The binder covers a patch of strands and adjoining loops on a galectin from Clupeocephala, a surface that mixes aromatic, polar and charged side chains. The sequence shown may be a single domain of the protein.

Target sequence: MYRQATECEKELKEKEIELPKLRAEELTIPYKTVINGGLHPGKNIVISGVVNPSANRLTFNLRYRSGIAFHYNPRFDENVVVRNTNQMERWGPEERFGGLPFQRGQPFQVTISCNPHHYNVFVNGQQAHTYKHRYTQLNDIDILEITGDLQLTLVQA

The starting design is an 84-residue minibinder that meets this surface with its first and second helices.

Starting sequence: SSEAKIAEAEKMLDELIGRLDKLIAGMSEELLDKILDMQSEMVEYLQKMKDNIDDGKKVKKYFKKAMKLAAEIKKALEEFAASQ

This is the structural model for those sequences.
């Protein structure tokens, strides 16, 4: 019996909820995590997962205290991705153009790149959408929220 | 009709976005920001048309503003494409 392995197993079990279960529990839907220090130009958020076979909608939100700076909402029931901003419980105009680069039952990787004046969203390595910042206090945007009909495999906020 | 004007403006926006997507990798941030500003303004006029669907005068007014922005975006895209 490896005493080192046994001690490592005890340490992992003591932190089981924090380390392996923190990753498992942190990757369950609905998912929320802190974007440490908020957004800034040059920040990339990477999300990998699998779309449920019968999915209707996915939601990726970049939140601040009183709203949603960037709502990215693939809708299989409407064959679009809706993008919008919520300020003080009010939605702005929807952006619905640019297609739906997700498929039911398929794995995906989303990268949300924060640029000085807009977001670029890449899906599976290809540029899919741009979105001009409407809420411009980027450092206040400190919560990534993911909900809807998907399973998560990786989140780097 | 008001619905037809909304559909025409939405179709024009979709066309312009498709053209932007083909050109975006070669664009400066300054030009991209200018085009995205005009695109956002066009989206706002589209929403105003929808919010005022029962007022044909307002819909026509906002449609004209939206299509003027579409023409400016198209011109900017054509000028950039010609410079490539």
């Amino acid at each position: 019996m490896y005493r080192q392995a046994t001690e490592c197993e005890k340490e992992l079990k003591e932190k089981e909820i924090e380390l392996p279960k923190l990753r498992a529990e942190e990757l369950t839907i609905p998912y929320k995590t802190v974007i440490n220090g908020g957004l800034h130009p040059g920040k990339n958020i990477v999300i990998s997962g699998v779309v449920n076979p019968s999915a209707n909608r996915l939601t990726f939100n970049l939140r601040y205290r009183s709203g949603i700076a960037f709502h990215y909402n693939p809708r299989f029931d409407e064959n679009v991705v809706v993008r919008n901003t919520n300020q003080m419980e009010r939605w702005g105009p929807e952006e619905r153009f640019g297609g739906l680069p997700f498929q039911r039952g398929q794995p995906f990787q989303v990268t949300i790149s924060c640029n000085p004046h807009h977001y670029n969203v890449f899906v599976n390595g290809q540029q899919a959408h741009t979105y001009k910042h409407r809420y411009t206090q980027l450092n206040d945007i400190d919560i990534l929220e993911i909900t809807g009909d998907l399973q998560l495999t990786l989140v780097q906020a | 009709s008001s619905e037809a004007k909304i559909a025409e403006a939405e179709k024009m926006l979709d066309e312009l976005i498709g053209r932007l997507d083909k050109l975006i990798a070669g664009m400066s941030e300054e030009l991209l920001d200018k085009i995205l500003d005009m695109q956002s303004e066009m989206v706002e006029y589209l929403q105003k048309m929808k919010d005022n669907i029962d007022d044909g005068k307002k819909v026509k007014k906002y449609f004209k503003k939206a299509m003027k922005l579409a023409a400016e975006i198209k011109k900017a895209l054509e000028e950039f494409a010609a410079s490539q």

All structures and outcomes described here are computed predictions, and none has been measured. Each trial makes one or more swaps in the running best binder and is ranked against it.

## Trial 1: L13R

Leu13, on binder helix 1, rests against the target's loop residue Phe97. With arginine in its place, the design ranks far worse and cannot be placed reliably on the target. A long, charged side chain is probably a poor substitute for leucine's nonpolar contact with the ring.

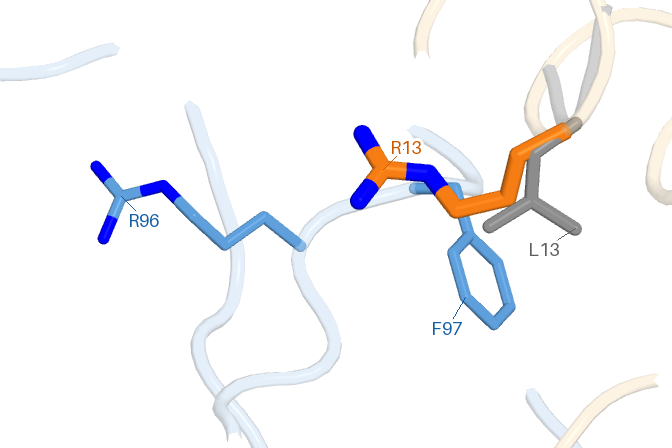
L13R laid onto the earlier pose near target Arg96 and Phe97, with the old side chain gray, the new one orange and target residues blue. In every panel, a dashed line is a polar contact in that particular model; a bond that most other predictions lack is treated as absent in the text.

## Trial 2: I17A

One helical turn along, binder Ile17 also touches target Phe97. Trimmed to alanine, it gives a design that ranks far better and becomes the running best. Ala17 still meets the ring, while binder Ile24 gains contact with target Gln127 and binder Leu36 trades target Lys132 for Thr130. The smaller side chain plausibly lets helix 1 settle closer to the strands.

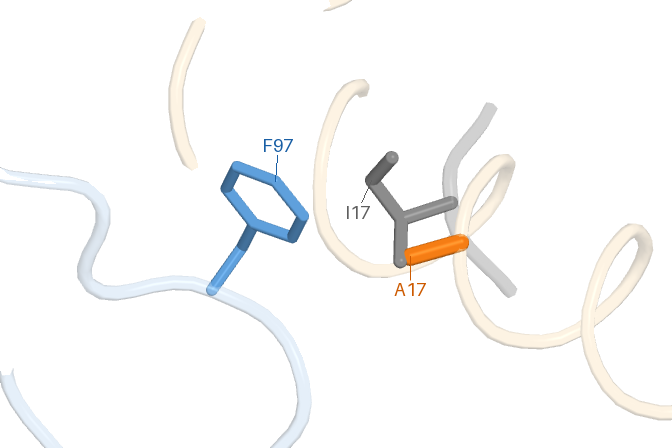
I17A beside target Phe97.

## Trial 3: M12Q/D21N

Both swaps lie on helix 1, where Met12 has no lasting contact with the target and Asp21 touches and hydrogen-bonds to target Gln127. The pair ranks better and is carried forward. Gln12 stays clear of the target, while Asn21 remains against Gln127 and bonds to the backbone of target Ala128. Binder Asp33 also gains a hydrogen bond to target His117. Asparagine can donate a hydrogen bond where aspartate cannot, which may suit this strand, though neither swap is tested alone.

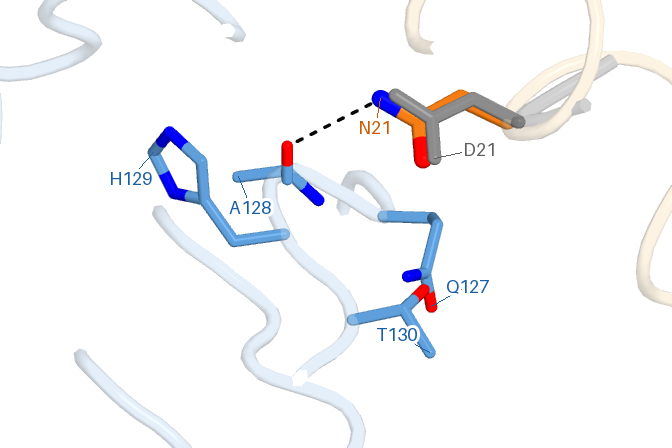
D21N beside target Gln127, Ala128, His129 and Thr130.

## Trial 4: D33T/S40D

On helix 2, Asp33 touches and hydrogen-bonds to target His117, and Ser40 only grazes target Lys132. The variant with threonine and aspartate at these positions ranks far worse. Thr33 loses the bond and most of the contact. Asp40 forms a salt bridge with Lys132 but also sits near the negative charge of target Glu95. The lost bond, the repulsion or both could outweigh the new bridge.

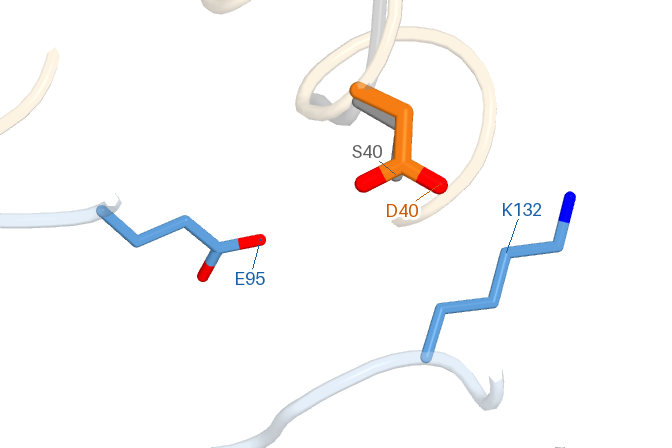
S40D with target Glu95 and Lys132.

## Trial 5: N21V/L32S

Binder Asn21 contacts target Gln127 and bonds to the Ala128 backbone, while Leu32, on helix 2, leans on target His118. Swapping them for valine and serine leaves the design ranking far worse. Val21 touches Gln127 and Ala128, but its side chain cannot hydrogen-bond, and Ser32 scarcely reaches His118. Binder Ile24 also loses Gln127, and binder Asp33 its bond to target His117. These losses probably add up, but the share of each swap is unresolved.

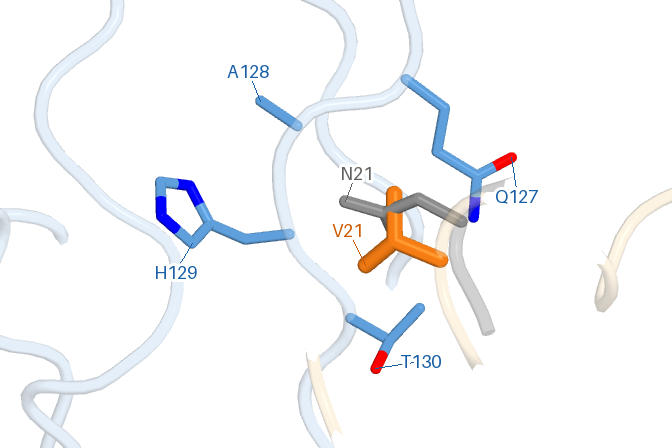
N21V alongside target Gln127 through Thr130.

## Trial 6: V43Q

Val43, on helix 2, sits against Pro93 and Glu95 in a target loop. Glutamine here ranks far worse. It reaches target Phe97 and bonds to the backbone of target Arg96, but gives up valine's contacts, and binder Gln47 parts from Pro93. Despite gains elsewhere, including a hydrogen bond from binder Ser40 to Glu95, this loop seems to prefer a compact nonpolar partner.

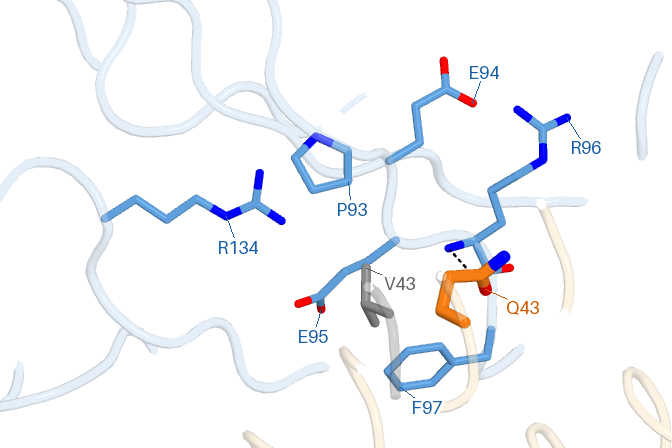
V43Q with target Pro93 through Phe97 and Arg134.

## Trial 7: I24D/D33R

Aspartate replaces binder Ile24, which lies against target Gln127, and arginine replaces binder Asp33, which bonds to target His117. The result ranks far worse. Asp24 hydrogen-bonds to Gln127, but binder Asn21 loses its contact there, and Arg33 touches His117 without bonding to it. Less nonpolar surface at position 24 or the reversed charge at 33 may be responsible.

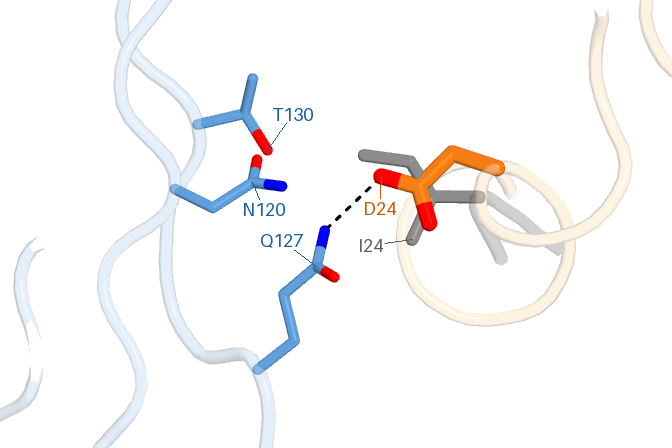
I24D near target Asn120, Gln127 and Thr130.

## Trial 8: L36I

In the running best, Leu36 on helix 2 contacts target His118. Its isomer isoleucine ranks better, and the swap is kept. Ile36 spans target His118, Thr130 and Lys132. Binder Asp37 gains contact with Lys132, binder Val43 reaches target Phe97, and the hydrogen bond from binder Asp33 moves from target His117 to His118. Branching nearer the backbone appears to fit these strands more snugly.

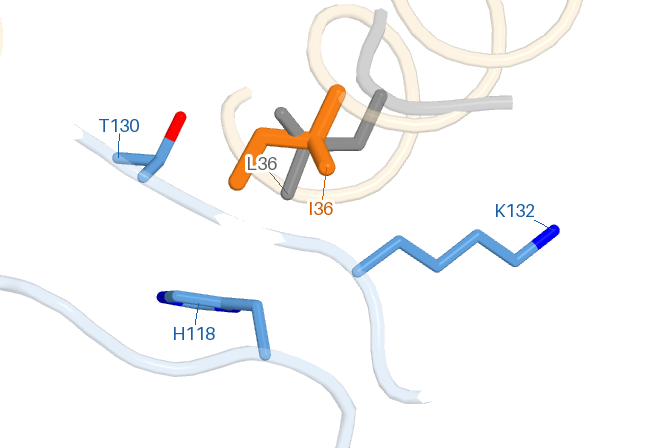
L36I against target His118, Thr130 and Lys132.

## Trial 9: A17N/Q47Y

Binder Ala17 touches target Phe97, and Gln47, on helix 2, touches target Pro93. Enlarged to asparagine and tyrosine, they yield a design that ranks worse. Both contacts survive, and Asn17 adds target Gly98 and a bond to the backbone of target Ala128, but binder Val43 loses Pro93. Crowding at position 17 would agree with alanine's advantage over isoleucine, although the tyrosine could equally be disturbing its neighbor Val43.

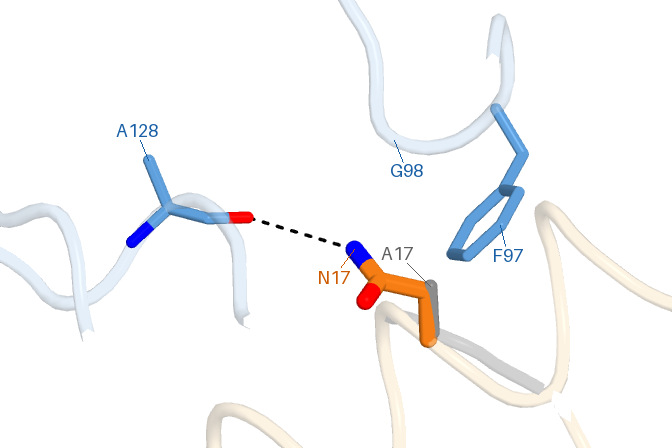
A17N with target Phe97, Gly98 and Ala128.

## Trial 10: D14L

Asp14, on helix 1, lies against target Phe97 and hydrogen-bonds to the backbone of target Gly98. The leucine variant ranks far worse. The binder shifts to a different pose, in which Leu14 has no persistent partner. Leucine's side chain cannot accept a hydrogen bond, suggesting that the bond to the loop helps hold the binder in position.

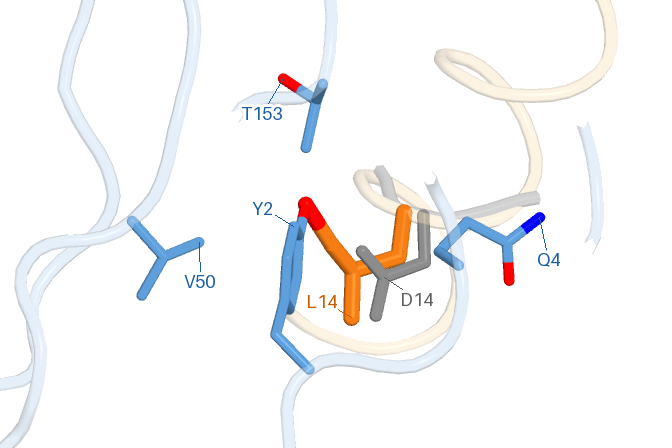
D14L with the old binder laid onto the new pose, showing target Tyr2, Gln4, Val50 and Thr153.

## Trial 11: D14L/I36L

Leucine again replaces binder Asp14, the partner of target Phe97 and Gly98, while binder Ile36, which spans target His118, Thr130 and Lys132, returns to leucine. This combination also ranks far worse. Leu14 now touches Phe97 but lacks the backbone bond, and Leu36 misses Lys132. Each leucine is disfavored in a separate comparison, so both may contribute, and a new hydrogen bond from binder Glu29 to His118 does not compensate.

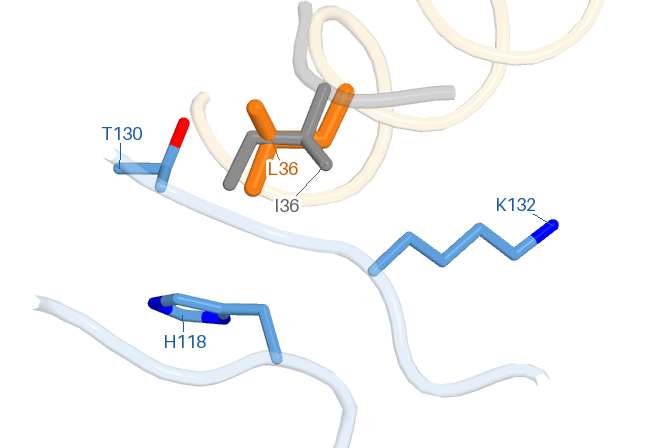
I36L beside target His118, Thr130 and Lys132.

## Trial 12: D14E

This swap lengthens binder Asp14 by one carbon, preserving the acid beside target Phe97 and Gly98. The ranking is essentially unchanged, so aspartate stays. Glu14 keeps the ring contact and bonds to the backbones of target Gly98 and Gly99. What seems to matter is a carboxylate within reach of the loop, with the extra bond bringing no evident benefit.

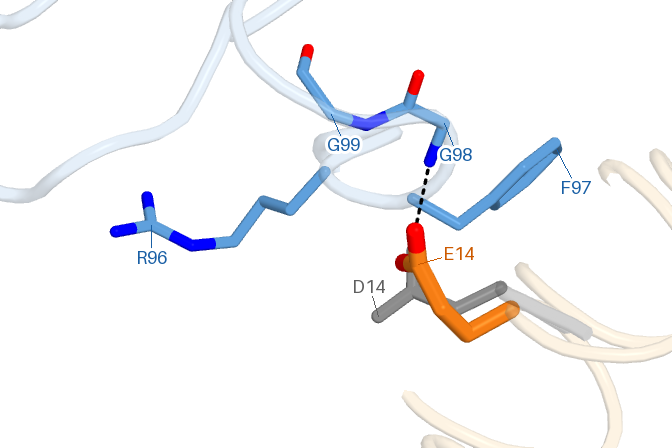
D14E along target Arg96, Phe97, Gly98 and Gly99.

## Trial 13: I24M

Binder Ile24, in contact with target Gln127, becomes methionine. The two designs rank about the same, and isoleucine is retained. Met24 touches target Thr130 as well as Gln127. Its longer reach may be offset by the cost of ordering a more flexible side chain.

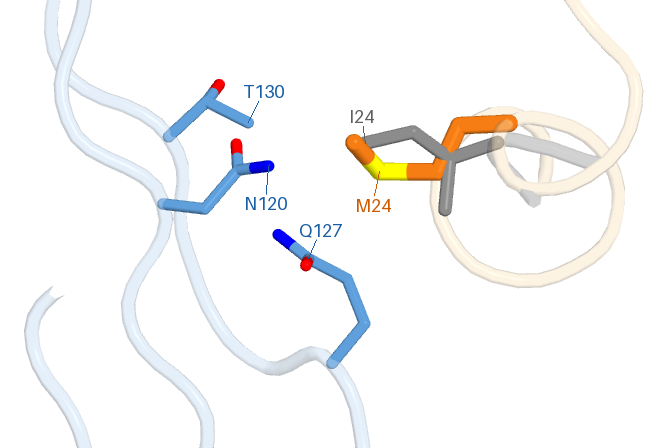
I24M near target Asn120, Gln127 and Thr130.

## Trial 14: E29F/I36D

On helix 2, Glu29 only brushes target Pro116, whereas Ile36 lies across target His118, Thr130 and Lys132. With phenylalanine and aspartate in their places, the design ranks far worse, and no dependable pose emerges. Putting a charge into the close nonpolar contact at position 36 is a likely cause, even with a lysine nearby, but an effect of the bulky Phe29 cannot be excluded.

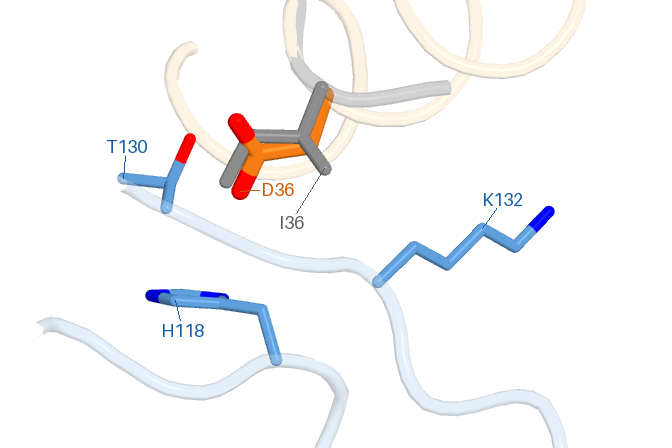
I36D laid onto the earlier pose, with target His118, Thr130 and Lys132.

## Trial 15: K50E

Lys50, farther along helix 2, makes only glancing contact with target Arg96. Reversing its charge leaves the ranking about level, and the swap is not adopted. Although glutamate could in principle pair with the arginine, Glu50 forms no stable contact. The position is probably too peripheral for its charge to matter much.

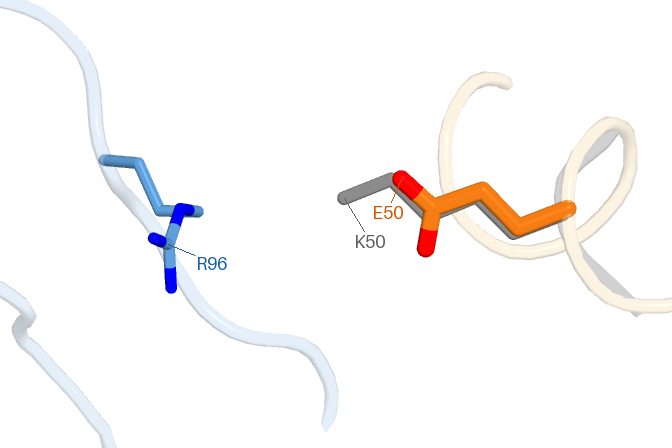
K50E and target Arg96.

## Trial 16: L32A

Binder Leu32, which rests on target His118, is shortened to alanine. The variant ranks about the same, and the running best keeps leucine. Ala32 has no regular contact with the target, while binder Asn21 gains contact with target Ala128. The leucine therefore looks dispensable. This hints that N21V is the costlier swap in trial 5, although serine and alanine need not behave alike at position 32.

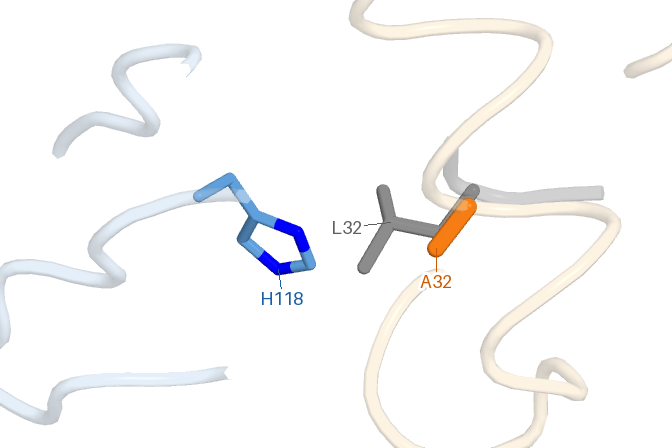
L32A and target His118.

## Trial 17: I24E/Q39Y

Binder Ile24 meets target Gln127, and Gln39, on helix 2, meets target Phe97. Glutamate and tyrosine at these sites rank far worse. The binder's placement becomes too uncertain for contacts to explain the result. Tyrosine may crowd Phe97, or an acid may be unwelcome at position 24, as trial 7 also suggests, but neither acid is tested there alone.

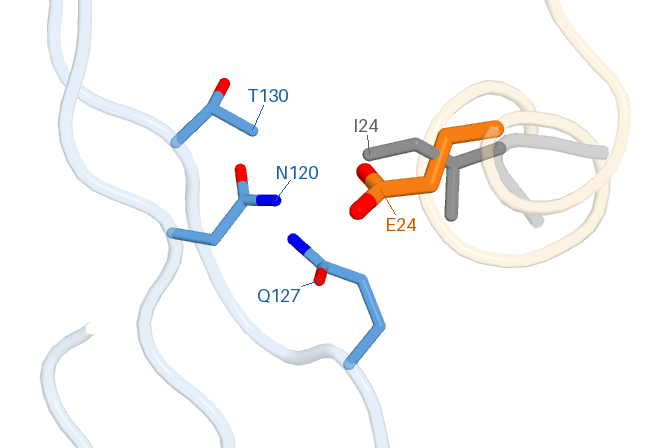
I24E laid onto the earlier pose, with target Asn120, Gln127 and Thr130.

## Trial 18: D14R

Arginine takes the place of binder Asp14, which touches target Phe97 and bonds to the Gly98 backbone. The design ranks far worse and has no well-defined position on the target. Arginine's side chain donates hydrogen bonds rather than accepting them. Together with the leucine and glutamate variants, this suggests that the loop backbone calls for an acceptor here.

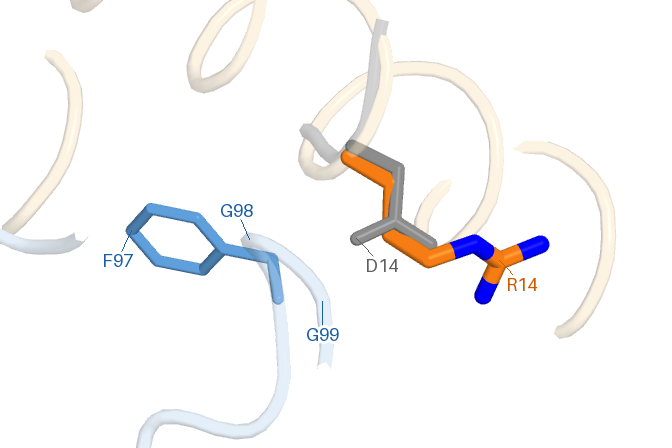
D14R laid onto the earlier pose, with target Phe97, Gly98 and Gly99.

## The best design and what the target favors

The best design overall comes from trial 8. It carries M12Q/I17A/D21N/L36I, ranks far better than the start and has a confidently predicted interface.

Final sequence: SSEAKIAEAEKQLDELAGRLNKLIAGMSEELLDKIIDMQSEMVEYLQKMKDNIDDGKKVKKYFKKAMKLAAEIKKALEEFAASQ

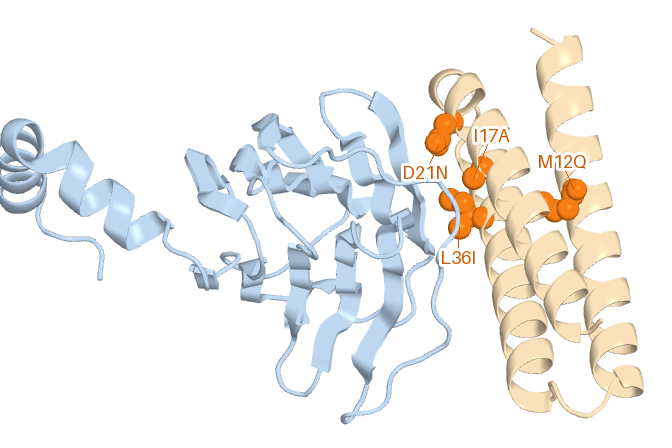
The final complex, with the target pale blue, the binder pale orange and side chains that differ from the start as orange spheres.

The predictions favor a binder that surrounds target Phe97 without crowding it, here with Leu13, Asp14, Ala17, Gln39 and Val43. Among the variants compared, position 13 does best with a nonpolar side chain, 17 with a small one, and 14 with either acid, able to bond to the target's Gly98 backbone. Position 43 favors compact, nonpolar valine, which also covers target Pro93 and Glu95, with binder Gln47 joining it at Pro93.

Along the strands, the predictions favor isoleucine at binder position 36, across target His118, Thr130 and Lys132. It is flanked by binder Asp33, hydrogen-bonded to His118, and binder Asp37, in a salt bridge with Lys132. Isoleucine or methionine serves at position 24 against target Gln127. Asparagine appears to suit position 21, where it bonds to the target's Ala128 backbone, though the evidence at 21 and 33 comes only from paired swaps. Binder positions 32 and 50 look more tolerant.

The clearest things to avoid are arginine at 13, loss of the acid at 14, bulk at 17 and glutamine at 43. Paired swaps also caution against acids at 24, 36 and 40. An added hydrogen bond or salt bridge does not by itself improve predicted binding, particularly when existing close contacts are lost along with it.